Biochemist: The target is a PemK-like protein.

Target sequence: MAHFDFGEVYWIEKSFDDDPEQSKLRPAIIVGKENDDLILVATTTQGPEDPPKPYDQFKFPILNWRKAGLTEPSWCLCLVLIELPKEALQKCIGKMDERDYEILLDFLETVHG

Starting nanobody sequence: DVQLVESGGGLVQAGGSLGLSCAASGTFGDDDIVGWYRQAPGKQREMVATSLTGFPPEYADSAKGRFTISRDNAKNTVYLQMNSLKPEDTAVYYCNYNFLDEGGDILEYWGQGTQVTVSS

A model of the two together, with the target as the first chain:
Amino acid sequence: MAHFDFGEVYWIEKSFDDDPEQSKLRPAIIVGKENDDLILVATTTQGPEDPPKPYDQFKFPILNWRKAGLTEPSWCLCLVLIELPKEALQKCIGKMDERDYEILLDFLETVHG
Amino acid sequence: DVQLVESGGGLVQAGGSLGLSCAASGTFGDDDIVGWYRQAPGKQREMVATSLTGFPPEYADSAKGRFTISRDNAKNTVYLQMNSLKPEDTAVYYCNYNFLDEGGDILEYWGQGTQVTVSS
């Protein structure tokens, strides 16, 4: 039985891409739950640019990324939320700093609310 | 792999209008951002207009009130209607497609460009 807490960061395996020989593992953060599914937001190390790229407005900085268990500066890419069953979680990497997480939730509301 | 083909460029008098279109070989998803950029000789490529489903279009200040972006996801086509054209609008106009995949990666595609020339 998988145990989780909101704000925890997991490696998630993407097994339903267009190329089944290619599997991609991404850090993602648990931000919600809907029925039996967890709602996560993926991370990227591709930060905002100058001049801005089209998706940069949806990138939320993880200020305390080391505490989150990440190895380099990272952003949440907040436009697309990922729904997964809890059984699809793989390895917990860490947990977001509580203040970063609370601000992330506010940001997600402005993008999706 | 997505291919983008622009059309509708040409020579037009100042004050005139021109409509650009861009057909894509792939299907536009709701989270994909499509748009138009332009580049005049010796200048950087600049955003003109972008479209994301569910959000208002974004326009460069130089385009507001004169240009209108629209998209037809069923036809995989994005349009740019350009009115009240000025000589400073002279540039190669590029279609830009940004695909957001299931894992959160962003793949960016560009067309070959179409020349717009506005004579005084």

All structures and binding outcomes here are computed predictions, not assay measurements.

Numbering sequentially along each chain, does changing the binder's Asn98 to Val help or hurt?

Structural biologist: It hurts predicted binding badly. In the parent, this CDR3 asparagine rests against target Pro54 and Tyr55, with a backbone hydrogen bond to the tyrosine. Valine is nonpolar and branches near the backbone, so it may fit poorly, but the mutant has no reliable modelled complex to inspect. Asn98 stays.

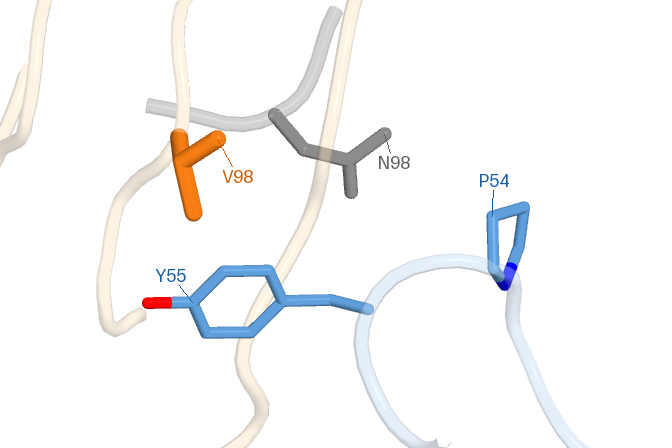
Asn98 to Val beside target Pro54 and Tyr55, with the old side chain gray, the new one orange and target residues blue. Throughout, dashed lines are the polar contacts of just the one model drawn; the discussion ignores those that don't recur across predictions.

Biochemist: Should Gly104 to Ser be considered a gain-of-binding mutant?

Structural biologist: No, it is predicted to be neutral. This CDR3 glycine grazes target Leu77, and serine adds only a glancing contact with target Ala42, probably too little to matter. Binder Ile33 also loses its backbone hydrogen bond to target Tyr55. The parent is kept.

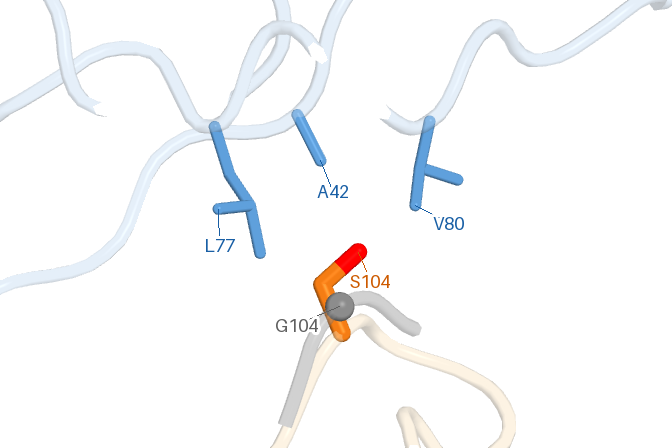
Gly104 to Ser near target Ala42, Leu77 and Val80.

Biochemist: Tell me plainly whether combining Glu58 to Tyr, Asn96 to Ala, Asn98 to Met and Asp105 to Leu helps or harms binding.

Structural biologist: It harms predicted binding severely. In the parent, CDR2's Glu58 hydrogen-bonds to target Gln57. In CDR3, Asn96 brushes target Pro54, Asn98 sits against target Pro54 and Tyr55, and Asp105 forms salt bridges with target Lys24 and Arg26. Removing so much polar chemistry plausibly matters, but no dependable complex emerges and no single substitution can be blamed. None is kept.

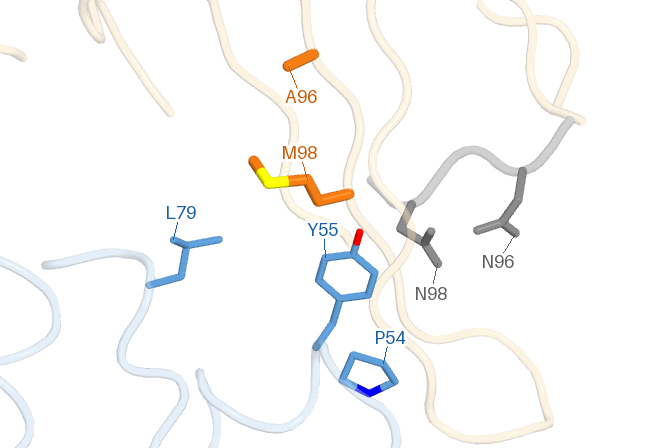
Asn98 to Met and Asn96 to Ala, with target Pro54, Tyr55 and Leu79.

Biochemist: Is the mutant with Asp31 to Tyr and Ile33 to Leu a stronger or weaker binder than the parent?

Structural biologist: Much weaker, by prediction, so it is dropped. Both original CDR1 residues make backbone hydrogen bonds to target Tyr55. Binder Asp31 also lies against target Leu79 and Val80, and binder Ile33 against target Pro54 and Tyr55. A bulky ring or shifted branching could disturb that fit, though the mutant cannot be placed with confidence.

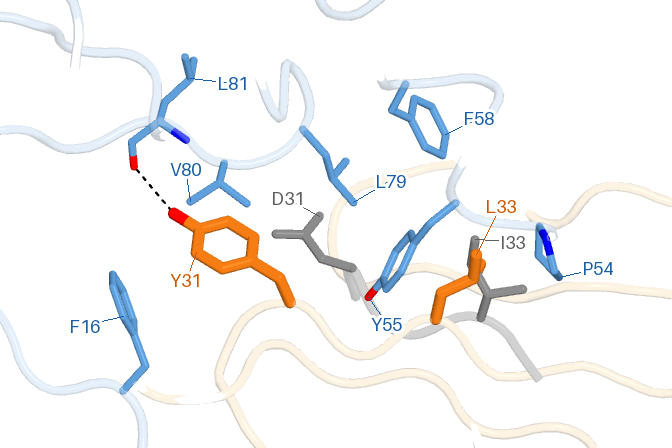
Asp31 to Tyr and Ile33 to Leu amid target Pro54, Tyr55, Phe58, Leu79 and Val80.

Biochemist: How would binding shift if the binder took on Ile33 to Leu with Gly104 to Asn?

Structural biologist: It is expected to weaken sharply, and the parent stands. Again there is no trustworthy pose. Leucine at binder position 33 is shared with the previous mutant, hinting that target Pro54 and Tyr55 prefer isoleucine's shape. But it is never tested alone, and asparagine near target Leu77 could contribute.

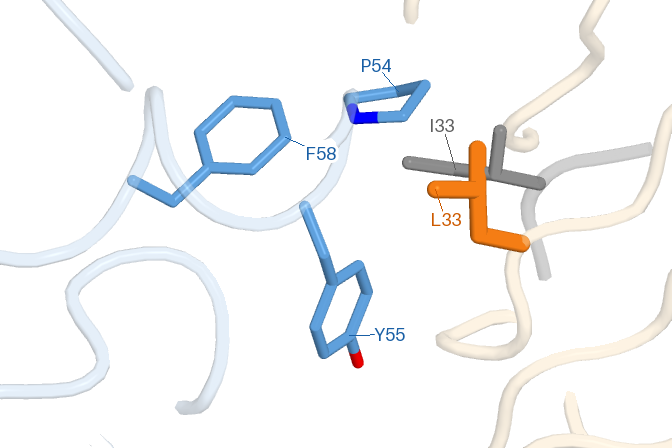
Ile33 to Leu beside target Pro54, Tyr55 and Phe58.

Biochemist: Is binding enhanced by Asp32 to Glu with Leu52 to Met?

Structural biologist: No, predicted binding is diminished. Either acid at CDR1 position 32 only skims target Tyr55. In CDR2, methionine meets target Phe58 and Leu79 as leucine does. However, binder Phe55 loses target Leu79 and binder Ile33 loses its backbone hydrogen bond, although binder Asp105 gains packing against target Lys24. Flexible methionine may support this hydrophobic patch less well. Neither substitution is retained.

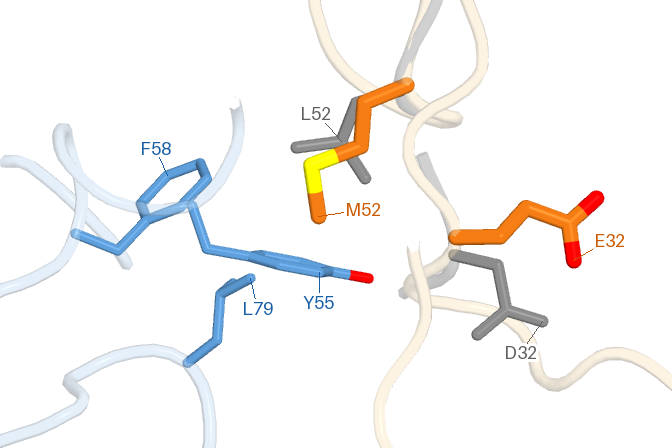
Leu52 to Met and Asp32 to Glu, with target Tyr55, Phe58 and Leu79.

Biochemist: Does the combination of binder Phe55 to Tyr, Asn98 to Ile, Asp105 to Tyr and Glu108 to Lys help or hurt?

Structural biologist: It hurts greatly in the prediction and is discarded. It adds a hydroxyl beside hydrophobic target Phe58 and Leu79, replaces the asparagine at target Tyr55, removes the acid paired with target Lys24 and Arg26, and reverses the charge facing target Lys53. Any of these could be costly, and the mutant's contacts are too uncertain to read.

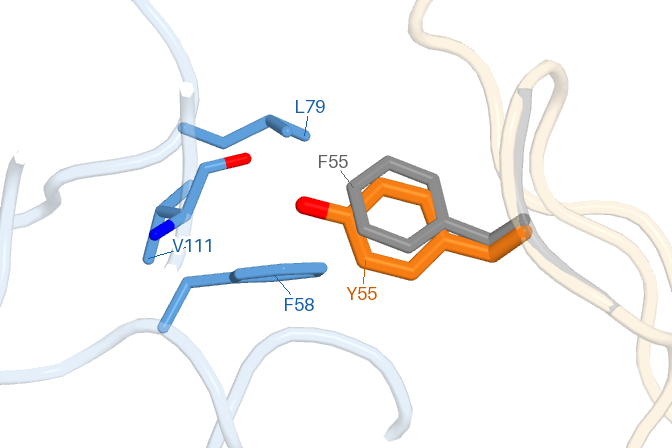
Binder Phe55 to Tyr, laid onto the parent's pose, with target Phe58, Leu79 and Val111.

Biochemist: Should Asp31 to Asn, Glu102 to Ser, Ile106 to Glu and Leu107 to Tyr together count as a gain-of-binding mutant?

Structural biologist: Yes, it gains predicted binding and becomes the parent. In CDR3, Glu106 still lies against target Tyr55 and adds salt bridges to target Lys53 and Lys59, despite the like charge of target Asp56 nearby. Binder position 102 trades a salt bridge with target Lys14 for a hydrogen bond to the backbone of target Ser15, while position 107 makes no lasting contact either way.

Binder Asn31 keeps target Tyr55 and Leu79 but, like binder Leu100, loses target Val80. The binder's Ile33 backbone bond and Glu108 salt bridge also go. The new charge pairs may outweigh these losses, but the four substitutions share the credit.

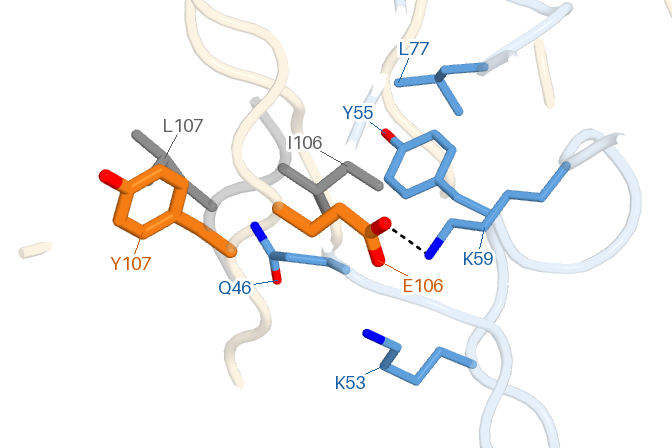
Ile106 to Glu and Leu107 to Tyr, with target Gln46, Lys53, Tyr55, Lys59 and Leu77.

Biochemist: Tell me plainly whether Asn31 to Phe with Leu52 to Phe helps or harms.

Structural biologist: It harms modelled binding, so both are left behind. The new rings keep the old partners, target Tyr55 and Leu79 for position 31 and target Phe58 and Leu79 for position 52. Yet binder Phe55 loses target Leu79 and Val111, while binder Asp101 gains target Phe16. The added bulk may crowd an already occupied patch.

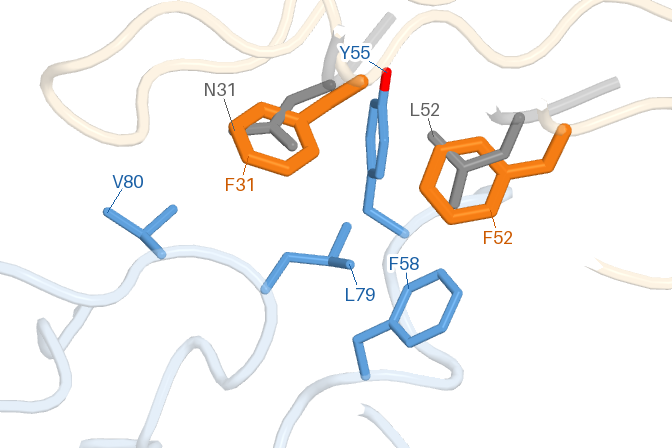
Asn31 to Phe and Leu52 to Phe, with target Tyr55, Phe58, Leu79 and Val80.

Biochemist: Is the Ile33 to Thr mutant stronger or weaker than the parent?

Structural biologist: Weaker, as computed. Threonine still sits against target Pro54 and Tyr55 and even adds hydrogen bonding to that tyrosine, while binder Phe55 loses target Val111. Apparently the polar bonds do not repay the loss of isoleucine's larger hydrophobic surface. Ile33 stays.

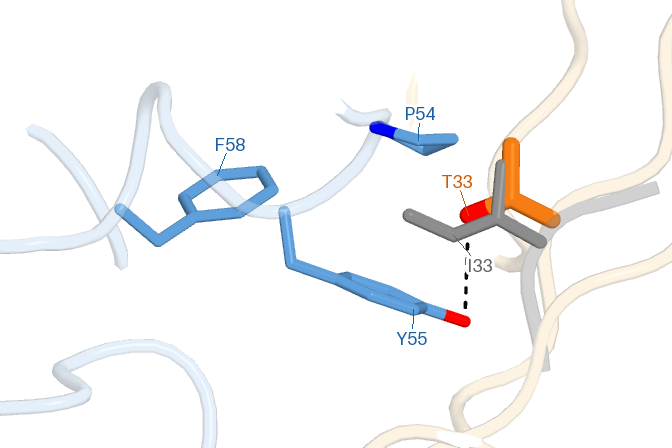
Ile33 to Thr beside target Pro54, Tyr55 and Phe58.

Biochemist: How would binding shift with Gly104 to Tyr?

Structural biologist: It is predicted to strengthen. Glycine only brushes target Arg26 and Leu77, whereas tyrosine settles against target Lys14, Arg26, Ala42, Val80 and Ile82. Binder Glu106 also gains packing and a backbone hydrogen bond with target Gln46. The ring seems to fill a partly hydrophobic hollow that serine is too small to occupy. This mutant is the new parent.

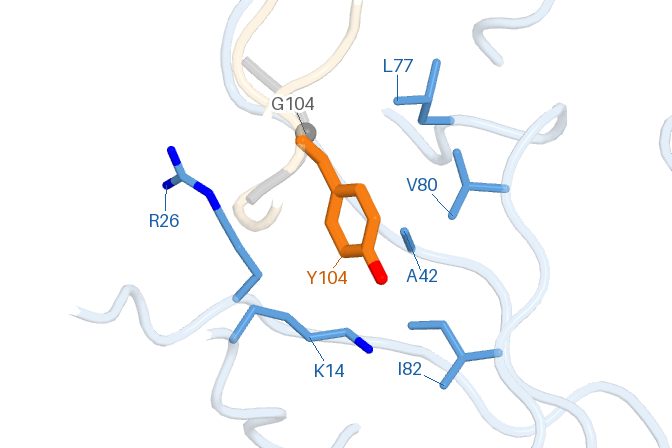
Gly104 to Tyr among target Lys14, Arg26, Ala42, Leu77, Val80 and Ile82.

Biochemist: Is binding enhanced by Thr53 to Val with Glu106 to Ile?

Structural biologist: Yes, predicted binding is enhanced, and both carry forward. Restoring binder Ile106 gives up the salt bridge to target Lys59 and packing against target Gln46, but keeps the Gln46 backbone bond and the contact with target Tyr55. It also removes a negative charge beside target Asp56, which may relieve repulsion.

Binder Ile33 and Leu100 gain backbone bonds to target Tyr55, and binder Asn31 shifts from target Leu79 to Val80. CDR2 position 53 has no persistent target contact before or after, though valine could help indirectly.

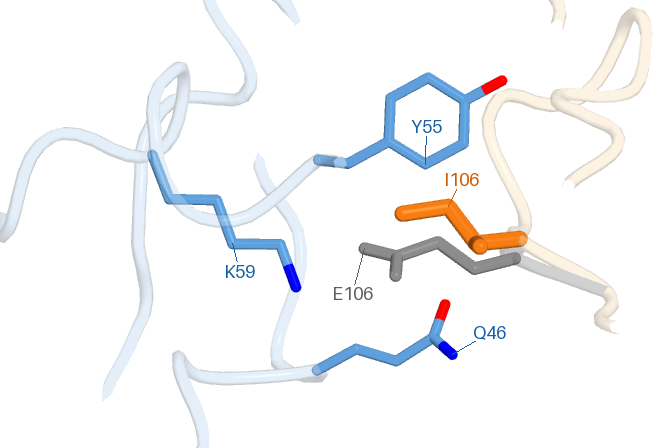
Glu106 to Ile beside target Gln46, Tyr55 and Lys59.

Biochemist: Do Asp32 to Trp, Asp101 to Met, Ser102 to Tyr and Asp105 to Gln together help or hurt?

Structural biologist: They hurt predicted binding heavily, leaving the parent in place. The first three put larger side chains where contact is light: position 32 at target Tyr55, 101 at target Phe16, and 102 along target Lys14 through Asp17. Glutamine at 105 lacks the charge that pairs with target Lys24 and Arg26. Crowding or lost attraction could be responsible, but no credible complex is available to distinguish them.

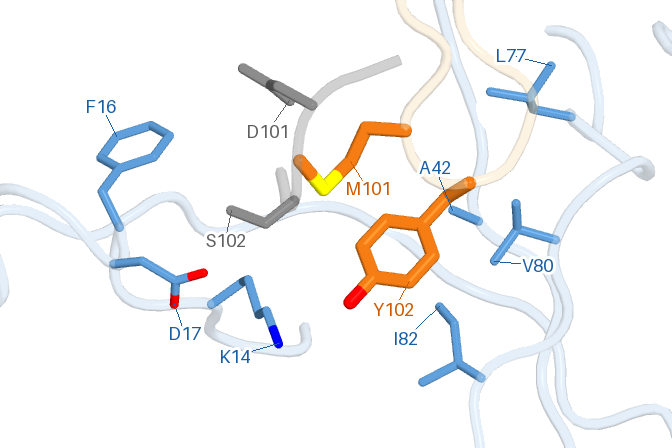
Ser102 to Tyr and Asp101 to Met, laid onto the parent's pose, with target residues including Lys14, Phe16 and Asp17.

Biochemist: Should Tyr104 to Gly be considered a gain-of-binding mutant?

Structural biologist: No, it loses a great deal of predicted binding. The ring's packing against target Arg26, Ala42, Val80 and Ile82 gives way to a faint touch on target Leu77. Binder Leu100 and Ile106 lose their backbone bonds to target Tyr55 and Gln46, respectively, and rearranged packing around target Leu79 and Val80 apparently cannot compensate. This lone reversal supports keeping Tyr104.

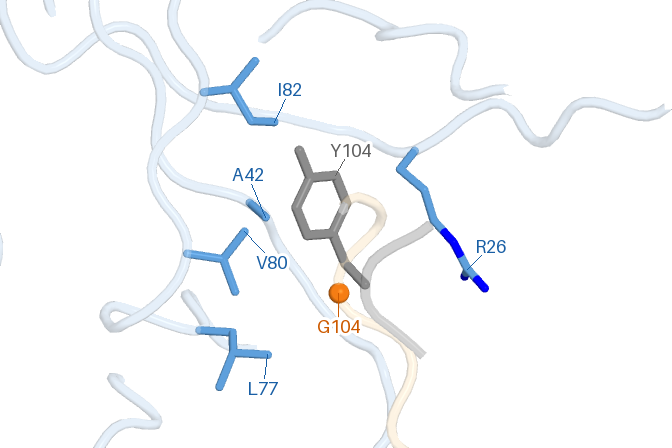
Tyr104 to Gly among target Arg26, Ala42, Leu77, Val80 and Ile82.

Biochemist: Tell me plainly whether Glu58 to Ser with Leu100 to Ala helps or harms.

Structural biologist: It harms computed binding greatly, and neither is adopted. Binder Glu58 now only grazes target Gln57, and serine makes no steady contact. In CDR3, Ala100 retains leucine's packing and backbone bond with target Tyr55, but binder Ile33 and Gly103 lose their backbone bonds to target Tyr55 and Arg26, respectively. Leucine's bulk may brace the loops, although this pair does not isolate it.

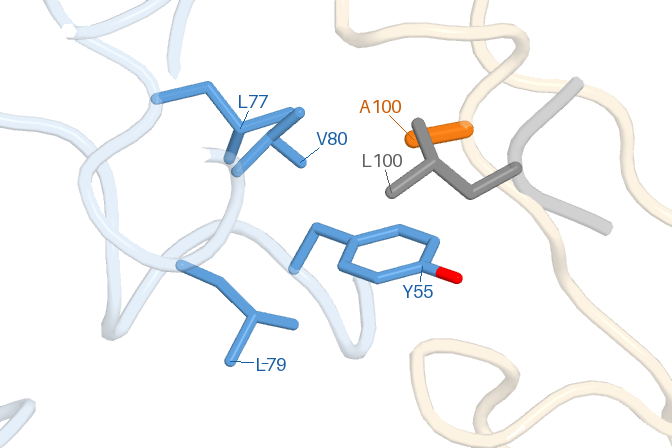
Leu100 to Ala beside target Tyr55, Leu77, Leu79 and Val80.

Biochemist: Is the mutant with Asn31 to Gly and Leu52 to Asn stronger or weaker than the parent?

Structural biologist: It is predicted to be weaker, so the parent remains. Binder Gly31 keeps the backbone bond to target Tyr55 but loses target Val80. Polar Asn52 scarcely reaches target Phe58 and Leu79, which leucine covers. Binder Ile33 and Leu100 also lose their backbone bonds, suggesting that reduced packing loosens the neighbouring interface.

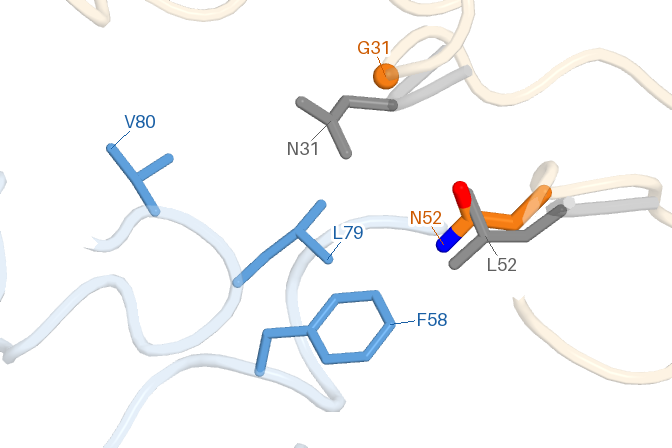
Asn31 to Gly and Leu52 to Asn, with target Phe58, Leu79 and Val80.

Biochemist: Which design is best overall?

Structural biologist: The current parent, which carries Asp31 to Asn, Thr53 to Val, Glu102 to Ser, Gly104 to Tyr and Leu107 to Tyr. It is predicted to bind far better than the start, with a confidently modelled interface.

Final sequence: DVQLVESGGGLVQAGGSLGLSCAASGTFGDNDIVGWYRQAPGKQREMVATSLVGFPPEYADSAKGRFTISRDNAKNTVYLQMNSLKPEDTAVYYCNYNFLDSGYDIYEYWGQGTQVTVSS

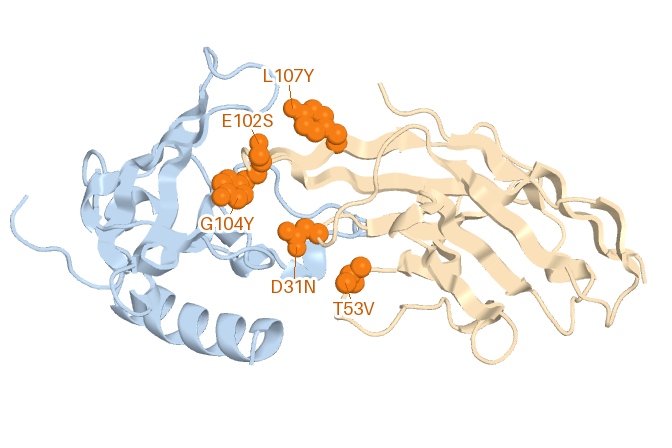
The final complex, with the target pale blue, the binder pale orange and side chains that differ from the start as orange spheres.

Biochemist: What does this target want from a binder?

Structural biologist: The predictions favor surrounding target Tyr55 with packing and backbone hydrogen bonds, supplied between them by binder Asn31, Ile33, Asn98, Leu100 and Ile106. Single substitutions give the clearest preferences: isoleucine over threonine at 33, asparagine over valine at 98, and a large aromatic tyrosine at 104 against target Arg26, Ala42, Val80 and Ile82.

With less certainty, because the evidence comes from combined substitutions, they favor hydrophobic binder Leu52 and Phe55 against target Phe58 and Leu79, leucine's bulk at 100, and acids at 105 and 108, the first facing target Lys24 and Arg26 and the second target Lys53. They argue against aromatic bulk at 31 or 52, trimming the packing side chains, and neutralizing binder Asp105. Extra hydrogen bonds or salt bridges do not reliably improve predicted binding where a hydrophobic side chain already fits.